# A nanobody against AaceriAAR054Cp, edit by edit

The starting design is a 116-residue nanobody that lies across a mostly helical surface of AaceriAAR054Cp, a protein from Eremothecium. Nothing here is measured: a model predicts every structure and every effect on binding.

Target sequence, possibly a single domain: MATSDSNADHLKSKGNEFYSKGDYETAVVYYKNASLADASNPVHLANMSMALLKLERWQDALSACNKALAIMEQESMSDNKVLQKVQWRKNMAQERLAGTEKDTSSISQNVRARYRDILIEEVDDLPEELQ

Starting nanobody: QVQLVESGGGLVRTGGSLRLSCAASGSNSGIFLTKWYRQAPGLQREWIATINSLGRKSYASSVEGRFTGSRENEETVYLYLNNLEPEDTAVYYCEVELVYGFGDYWGQGTQVTVSS

In silico complex, binder last:
Amino acid sequence: MATSDSNADHLKSKGNEFYSKGDYETAVVYYKNASLADASNPVHLANMSMALLKLERWQDALSACNKALAIMEQESMSDNKVLQKVQWRKNMAQERLAGTEKDTSSISQNVRARYRDILIEEVDDLPEELQ
Amino acid sequence: QVQLVESGGGLVRTGGSLRLSCAASGSNSGIFLTKWYRQAPGLQREWIATINSLGRKSYASSVEGRFTGSRENEETVYLYLNNLEPEDTAVYYCEVELVYGFGDYWGQGTQVTVSS
Repeated sequence: MATSDSNADHLKSKGNEFYSKGDYETAVVYYKNASLADASNPVHLANMSMALLKLERWQDALSACNKALAIMEQESMSDNKVLQKVQWRKNMAQERLAGTEKDTSSISQNVRARYRDILIEEVDDLPEELQ
Repeated sequence: QVQLVESGGGLVRTGGSLRLSCAASGSNSGIFLTKWYRQAPGLQREWIATINSLGRKSYASSVEGRFTGSRENEETVYLYLNNLEPEDTAVYYCEVELVYGFGDYWGQGTQVTVSS
């Protein structure tokens, strides 16, 4: 019975379609539904985390990253490529949360914020490797 | 802080109808998934309906054809209870997951009593 896998693929594809249009709110809905339909696959929550980063929803992106990592651990996945992407997105969310709570100054913080902005811009394309 | 506000329970006769409401207040993201449950006295809580953010609905066999879920907007979901029978008497609960987040929120429950 492959209906859940093919349903999740369809939902992921819809999420990618809305993501590419810049409709990240709708993309989150589709990726989250894909995750429900394919719960052992961390890719859906990883894709969701990227859309949440685009929405500047740092805490929610962090939560999606953590759940994706938990799936990888439960399923004993060692795909370094997916792991690296989720870890990078988690780090971005954490840096933004730390910056918004406490640090209002410092040249080093401005450099980190600019670097993080550059990284987000560089991953503005479709999440091809996590589709 | 997100809170669910349930309403619409009451006393009706066999064959009657009610509309239950589940509304999320304090949310910045809207409802992703609503599950409805009921618990009759002395029984375990029973899942009866799920309504997702894409309009898909599913029902327990005991209520299919009589109960209908609907999404009013991003923050409010209804459950229409039609052709009620005495065995539908229970406290009805909504459980909500929001779009941005993974926590579940529960309503306080609303009593539905069906008299013969």

Numbering runs sequentially along each chain rather than by an antibody scheme. The binder's CDR3 loop surrounds target K32, with a salt bridge from E97 and hydrogen bonds from the backbone of L98, V99 and G101. Binder Y100 rests on target V28, L52, L55, R57 and D60, and binder F102 on target K32, L45, M48, S63, A64 and K67. From CDR1, F32 lies against target K32, N33 and L36. From CDR2, S53 hydrogen-bonds to target N33, while L54 covers target V29, Y30 and N33.

Each step edits the baseline, the best binder so far, and its edits carry forward only if they improve on it.

## CDR2 and its neighbouring loops

Step 1. Do N52→S and F102→L damage binding?

Result: They do; predicted binding suffers badly. The variant has no reliable pose. N52 only grazes target N33, whereas F102 touches six target residues. Losing that broad ring is the likelier cause, since leucine is greasy but smaller, though the edits are not tested apart.

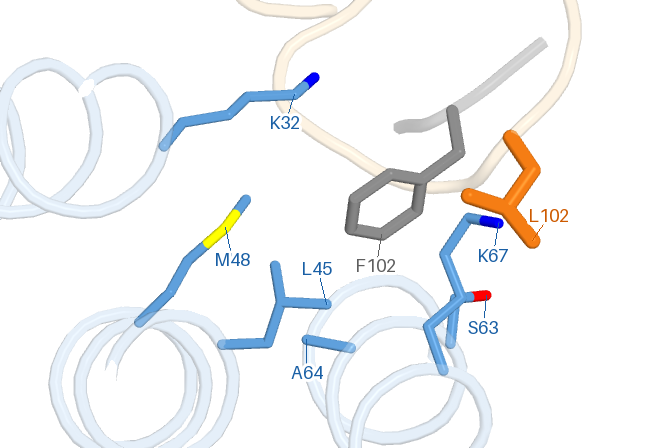
F102→L, overlaid on the baseline pose, by target K32, L45, M48 and K67, with old side chains gray, new ones orange and target residues blue. In every panel, a dashed line is a polar contact in that particular model; the description keeps to bonds found in a majority of the models.

Step 2. With F32→W, N52→Q and L54→G, would the binder hold on more firmly?

Result: No, far less firmly, the model predicts. The binder shifts pose. W32 meets target A39, L45, K67 and I71, while Q52 and G54 merely brush target Q74 and A39. A larger ring and a missing leucine side chain may together spoil the fit around target N33.

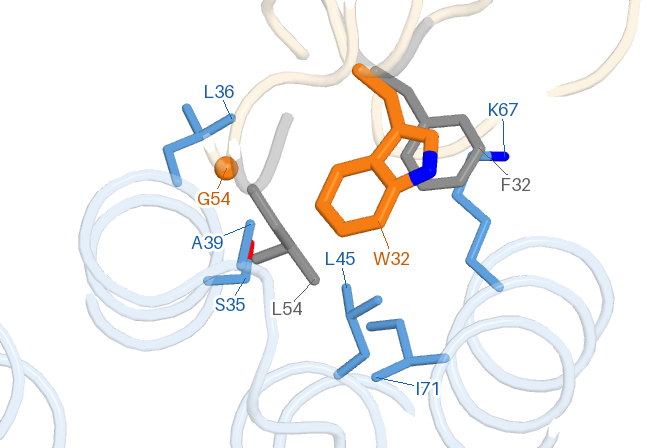
F32→W and L54→G near target L36, A39, L45 and I71, with the old binder laid onto the new pose.

Step 3. Is the variant with N28→D and N52→T a downgrade?

Result: No, a predicted upgrade. In CDR1, N28 hardly reaches target R57, but the similarly sized, negative D28 forms a salt bridge with it. T52 lightly touches target L36 as well as N33. The charge pair is the more obvious explanation, though either edit may contribute. Both join the baseline.

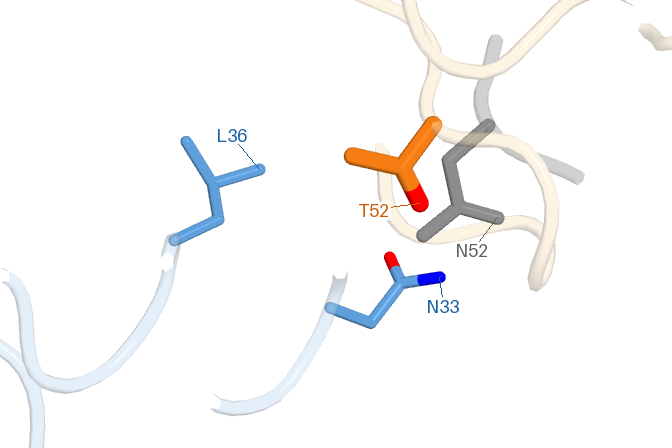
N52→T beside target N33 and L36.

## Around target K32 and N33

Step 4. In a phrase, what is the effect of L33→M and E97→Q?

Result: Strongly negative, as modelled. No dependable pose emerges. L33 in CDR1 only skims target L36, but E97 pairs with target K32. Glutamine keeps the shape without the charge, so the missing salt bridge is a plausible cause.

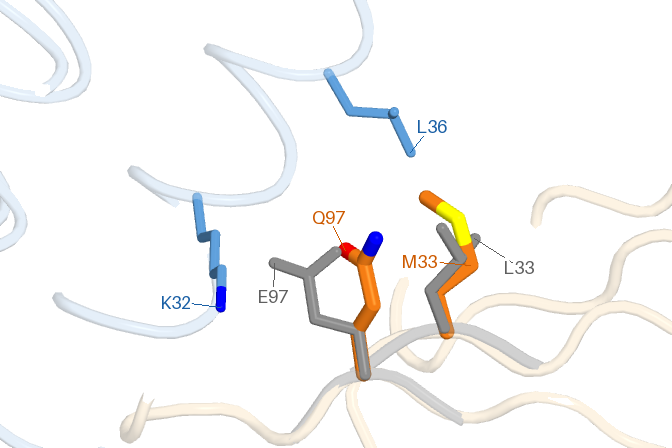
L33→M and E97→Q near target K32 and L36, overlaid on the baseline pose.

Step 5. Do Y100→D and G101→Y harm binding?

Result: They do; computed binding falls sharply. The binder's placement becomes uncertain. Aspartate cannot cover target V28, L52, L55 and R57 as tyrosine does. Replacing glycine may also restrict the backbone that bonds to target K32.

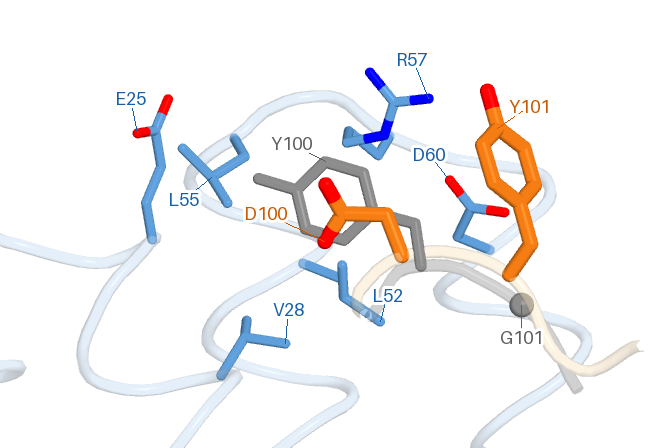
Y100→D and G101→Y near target V28, L52, L55 and R57, overlaid on the baseline pose.

Step 6. Would Y100→Q, G101→E and F102→E give a firmer hold?

Result: No, a much weaker one is expected. The model cannot settle on a pose. Both rings and the glycine between them give way to polar residues, which probably suit target L52, L45 and M48 poorly.

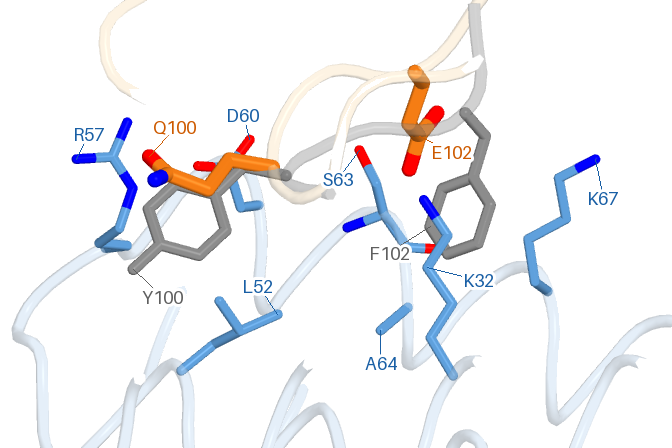
Y100→Q and F102→E near target K32, L52, R57 and K67, overlaid on the baseline pose.

Step 7. Should R56→L, V99→Y and F102→D count as a downgrade?

Result: Yes, a large predicted downgrade. L56 loses CDR2's faint touch on target N7. Y99 keeps its contacts with target V29 and K32 and adds a hydrogen bond to N33. D102 trades the ring's broad packing for a hydrogen bond to target S63 and a salt bridge to K67. Binder T52 settles against target L36, but binder L54 leaves target V29 and Y30, and G101 switches its bond from target K32 to D60. The new polar bonds apparently cannot repay the lost packing.

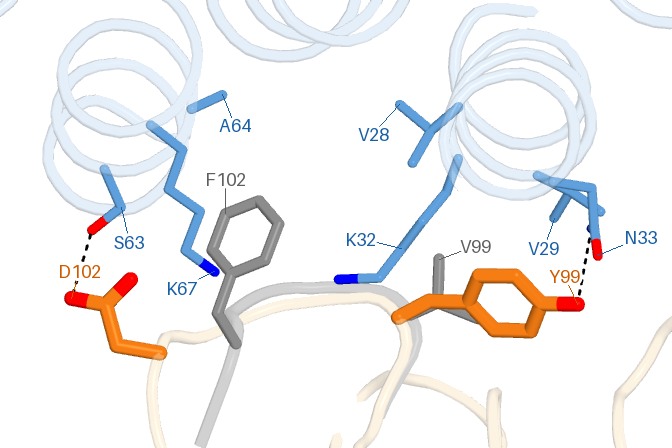
F102→D and V99→Y with target V29, K32, N33, S63 and K67.

Step 8. What is the effect of L54→V, L98→P and F102→P?

Result: Very negative, by prediction. The binder docks differently: V54 lies on target S40, I71, Q74 and E75, the P98 backbone bonds to target K67 instead of K32, and P102 meets only target Q59. Two rigid prolines may reshape CDR3.

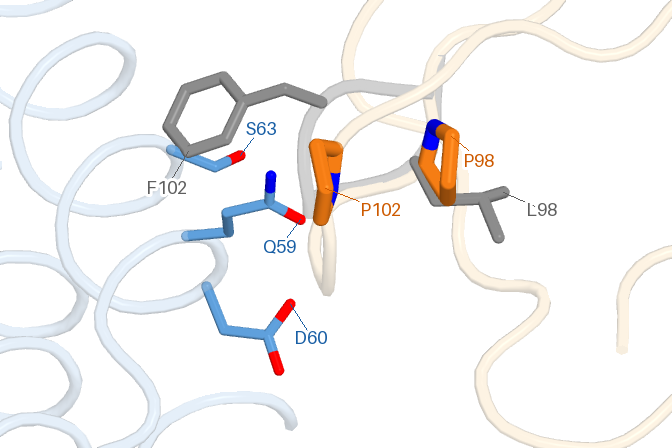
F102→P and L98→P near target Q59, D60 and S63, with the old binder laid onto the new pose.

Step 9. Does binding suffer with R56→L, V99→T and G101→W?

Result: It does, heavily, in the model. Positions 99 and 101 keep their backbone bonds to target K32, but T99 loses valine's packing on target V29, and L56 has no lasting contact. These modest changes do not fully explain so large a drop.

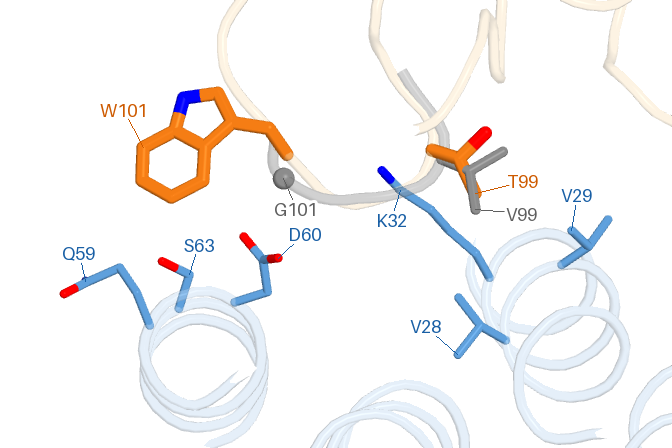
V99→T and G101→W with target V29, K32 and D60.

Step 10. Would V99→I and G101→T tighten the hold?

Result: No, they are predicted to loosen it greatly. No trustworthy pose remains. Isoleucine adds just one carbon beside target V29, while threonine puts a branched side chain where there was none. The loop around target K32 may need glycine's freedom.

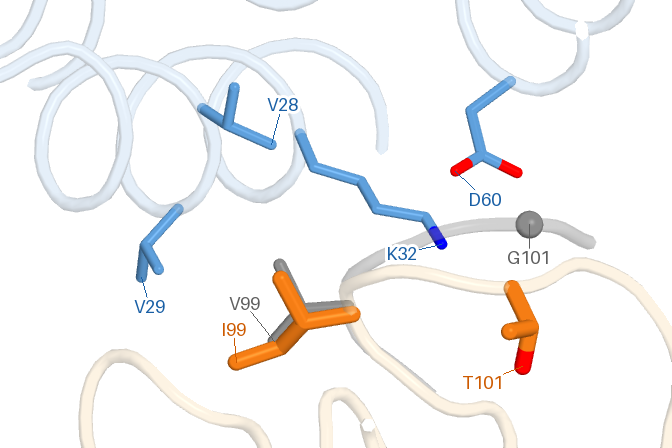
V99→I and G101→T near target V29, K32 and D60, overlaid on the baseline pose.

Step 11. Are V99→W and F102→W a downgrade?

Result: Yes, a steep one, as computed. The pose is left undetermined. Tryptophan preserves hydrophobic character, but may be too bulky beside target V29, in F102's site by target M48, or in both places.

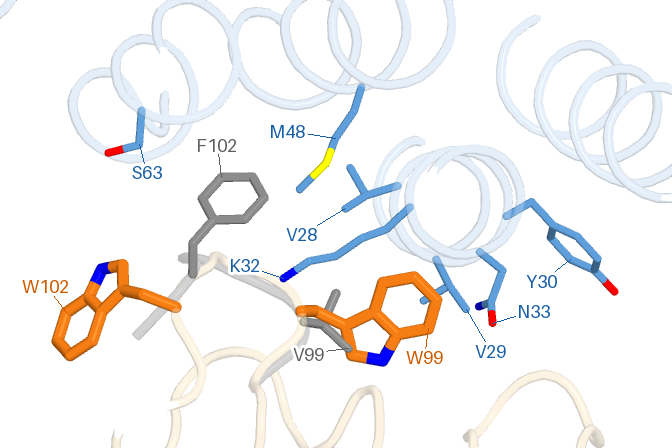
F102→W and V99→W near target V29, K32 and M48, overlaid on the baseline pose.

Step 12. What do L33→Y and T52→S do to binding?

Result: The predicted effect is severely negative. The model finds no convincing pose. L33 only brushes target L36, and T52 target N33 and L36, so these contacts leave the loss unexplained.

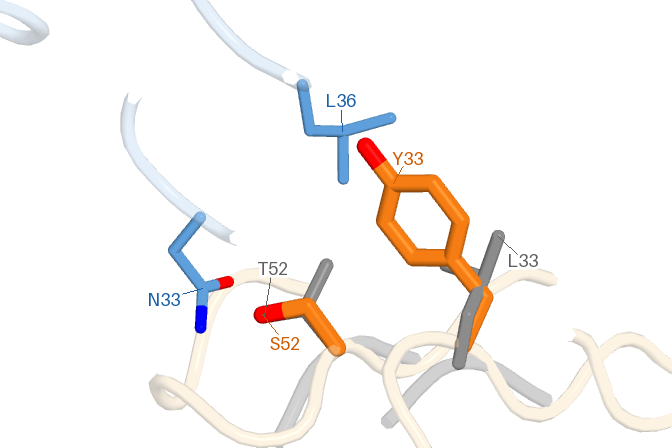
L33→Y and T52→S near target N33 and L36, overlaid on the baseline pose.

## The patch around target R57

Step 13. Do D28→Q and Y100→S damage binding?

Result: They do; modelled binding is far worse. Neutral Q28 gives up the salt bridge and scarcely reaches target R57. S100 touches and hydrogen-bonds to target D60 but abandons V28, L52, L55 and R57. Losing both holds on this patch probably outweighs the new bond.

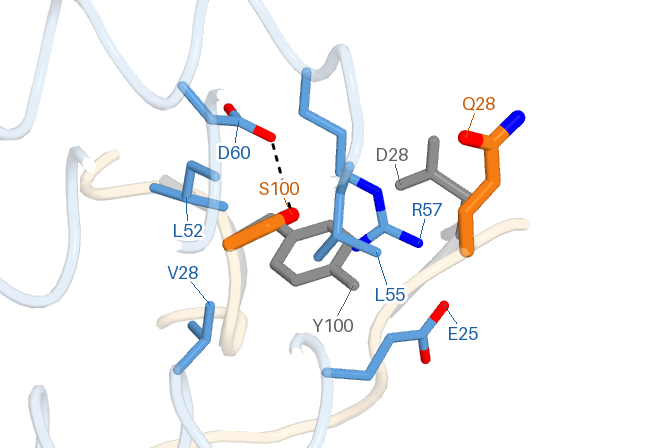
Y100→S and D28→Q with target L52, L55, R57 and D60.

Step 14. With D28→E, T52→R and L98→I, would the binder grip more firmly?

Result: No, much less firmly, by prediction. No clear pose survives. E28 retains the charge that pairs with target R57, but at longer reach. R52 adds bulk near target N33 and L36, and I98 branches next to the backbone that bonds to target K32. Any of these could be responsible.

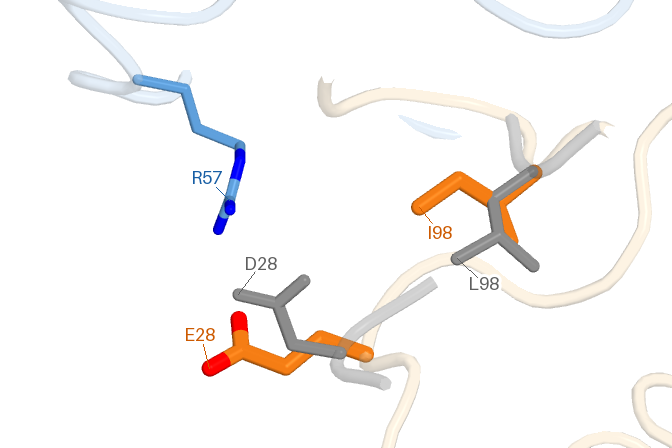
D28→E and L98→I, overlaid on the baseline pose, with target R57 drawn.

Step 15. Is the variant with R56→K and Y100→R a downgrade?

Result: Yes, a major downgrade is predicted. Its docking is unresolved. K56 preserves the charge at a marginal contact with target N7. R100 seems more disruptive, removing the ring and bringing positive charge toward target R57.

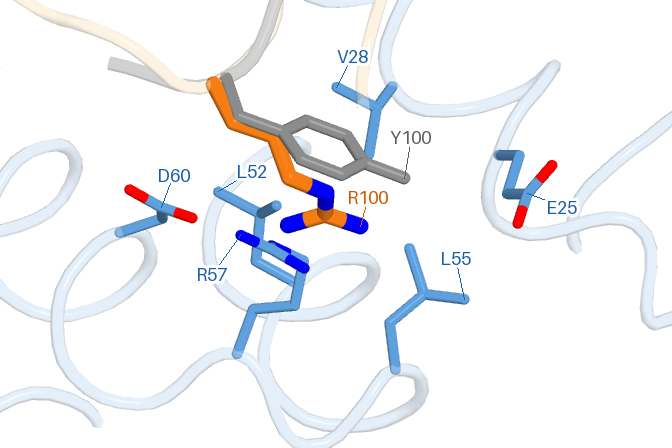
Y100→R near target L52, L55, R57 and D60, overlaid on the baseline pose.

## Loop flanks and the CDR3 rings

Step 16. What is the effect of G30→S, G103→R and D104→R?

Result: Positive, as predicted. None of these CDR1 and CDR3 positions touches the target steadily, before or after. Binder L33 now packs against target L36, while Y100 leaves target V28 and rests on L52 and R57. The contacts do not explain the gain, which may reflect loop shape or added positive charge. All three edits join the baseline.

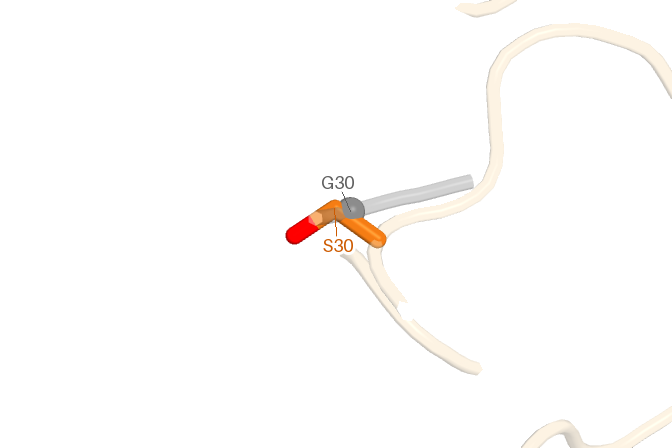
G30→S, with no target residue close enough to draw.

Step 17. Do S53→D, Y100→F and F102→Y hurt binding?

Result: They do; expected binding drops steeply. The pose is no longer well defined. D53 puts a charge where serine bonds to target N33, F100 loses a hydroxyl near target R57, and Y102 adds one near target M48 and A64. Keeping both rings aromatic is not enough here, though D53 could be the cause.

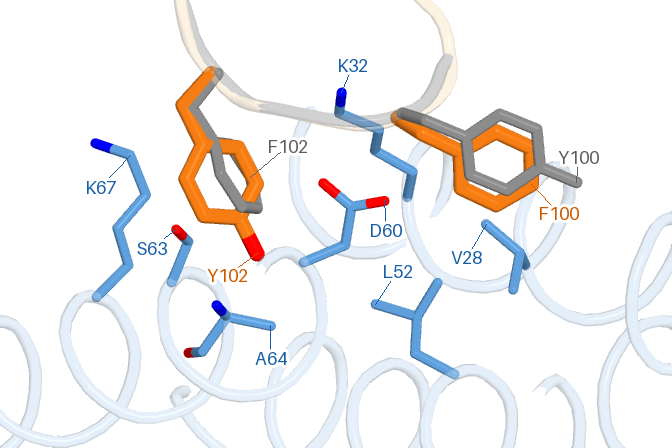
F102→Y and Y100→F near target K32, L52, A64 and K67, overlaid on the baseline pose.

Step 18. Would S53→T, R56→T and Y100→Q make the hold firmer?

Result: No, far weaker, the model suggests. T53 loses the hydrogen bond to target N33 and only grazes it and V29, while T56 loses touch with target N7. Q100 still lies on target L52 and R57, even adding a hydrogen bond to R57. However, binder L33 and L54 lose their packing on target L36 and V29, respectively, so a loosened CDR1 and CDR2 may account for the decline.

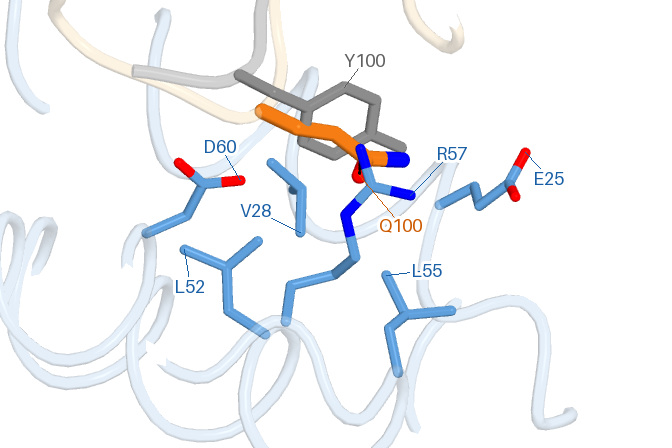
Y100→Q with target L52, L55, R57 and D60.

## What the target wants

The best design comes from step 16 and carries N28→D, G30→S, N52→T, G103→R and D104→R. It is predicted to bind far better than the start, with a confidently modelled interface.

Final nanobody: QVQLVESGGGLVRTGGSLRLSCAASGSDSSIFLTKWYRQAPGLQREWIATITSLGRKSYASSVEGRFTGSRENEETVYLYLNNLEPEDTAVYYCEVELVYGFRRYWGQGTQVTVSS

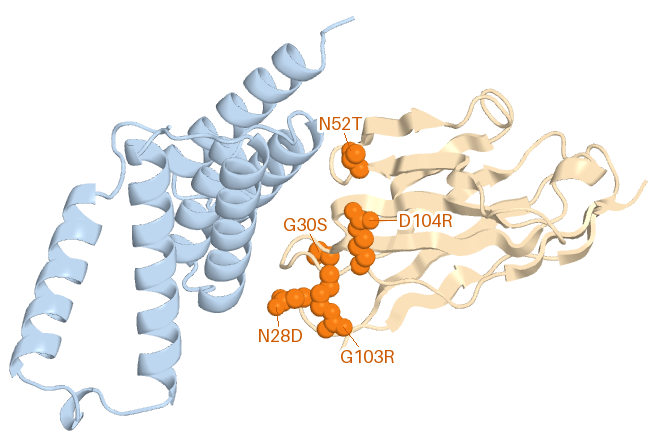
The whole final complex, with the target pale blue, the binder pale orange and side chains that differ from the start as orange spheres.

Every step combines edits, so preferences at single positions are inferences. The predictions favor a CDR3 that encloses target K32, with acidic E97 and backbone bonds from L98, V99 and a flexible G101. They favor phenylalanine at 102 against target L45, M48 and the S63–K67 stretch, and tyrosine at 100 on target L52 and R57, with a short acid at 28 pairing with that arginine.

Along the target's V29–L36 helix, they favor hydrophobic binder residues F32, L33, L54 and V99, and a small hydrogen-bonding serine at 53. They argue against trading packing for polar bonds, enlarging the contact residues, or putting prolines in CDR3. The gains come from editing positions that start with little or no target contact, although such edits are not always safe.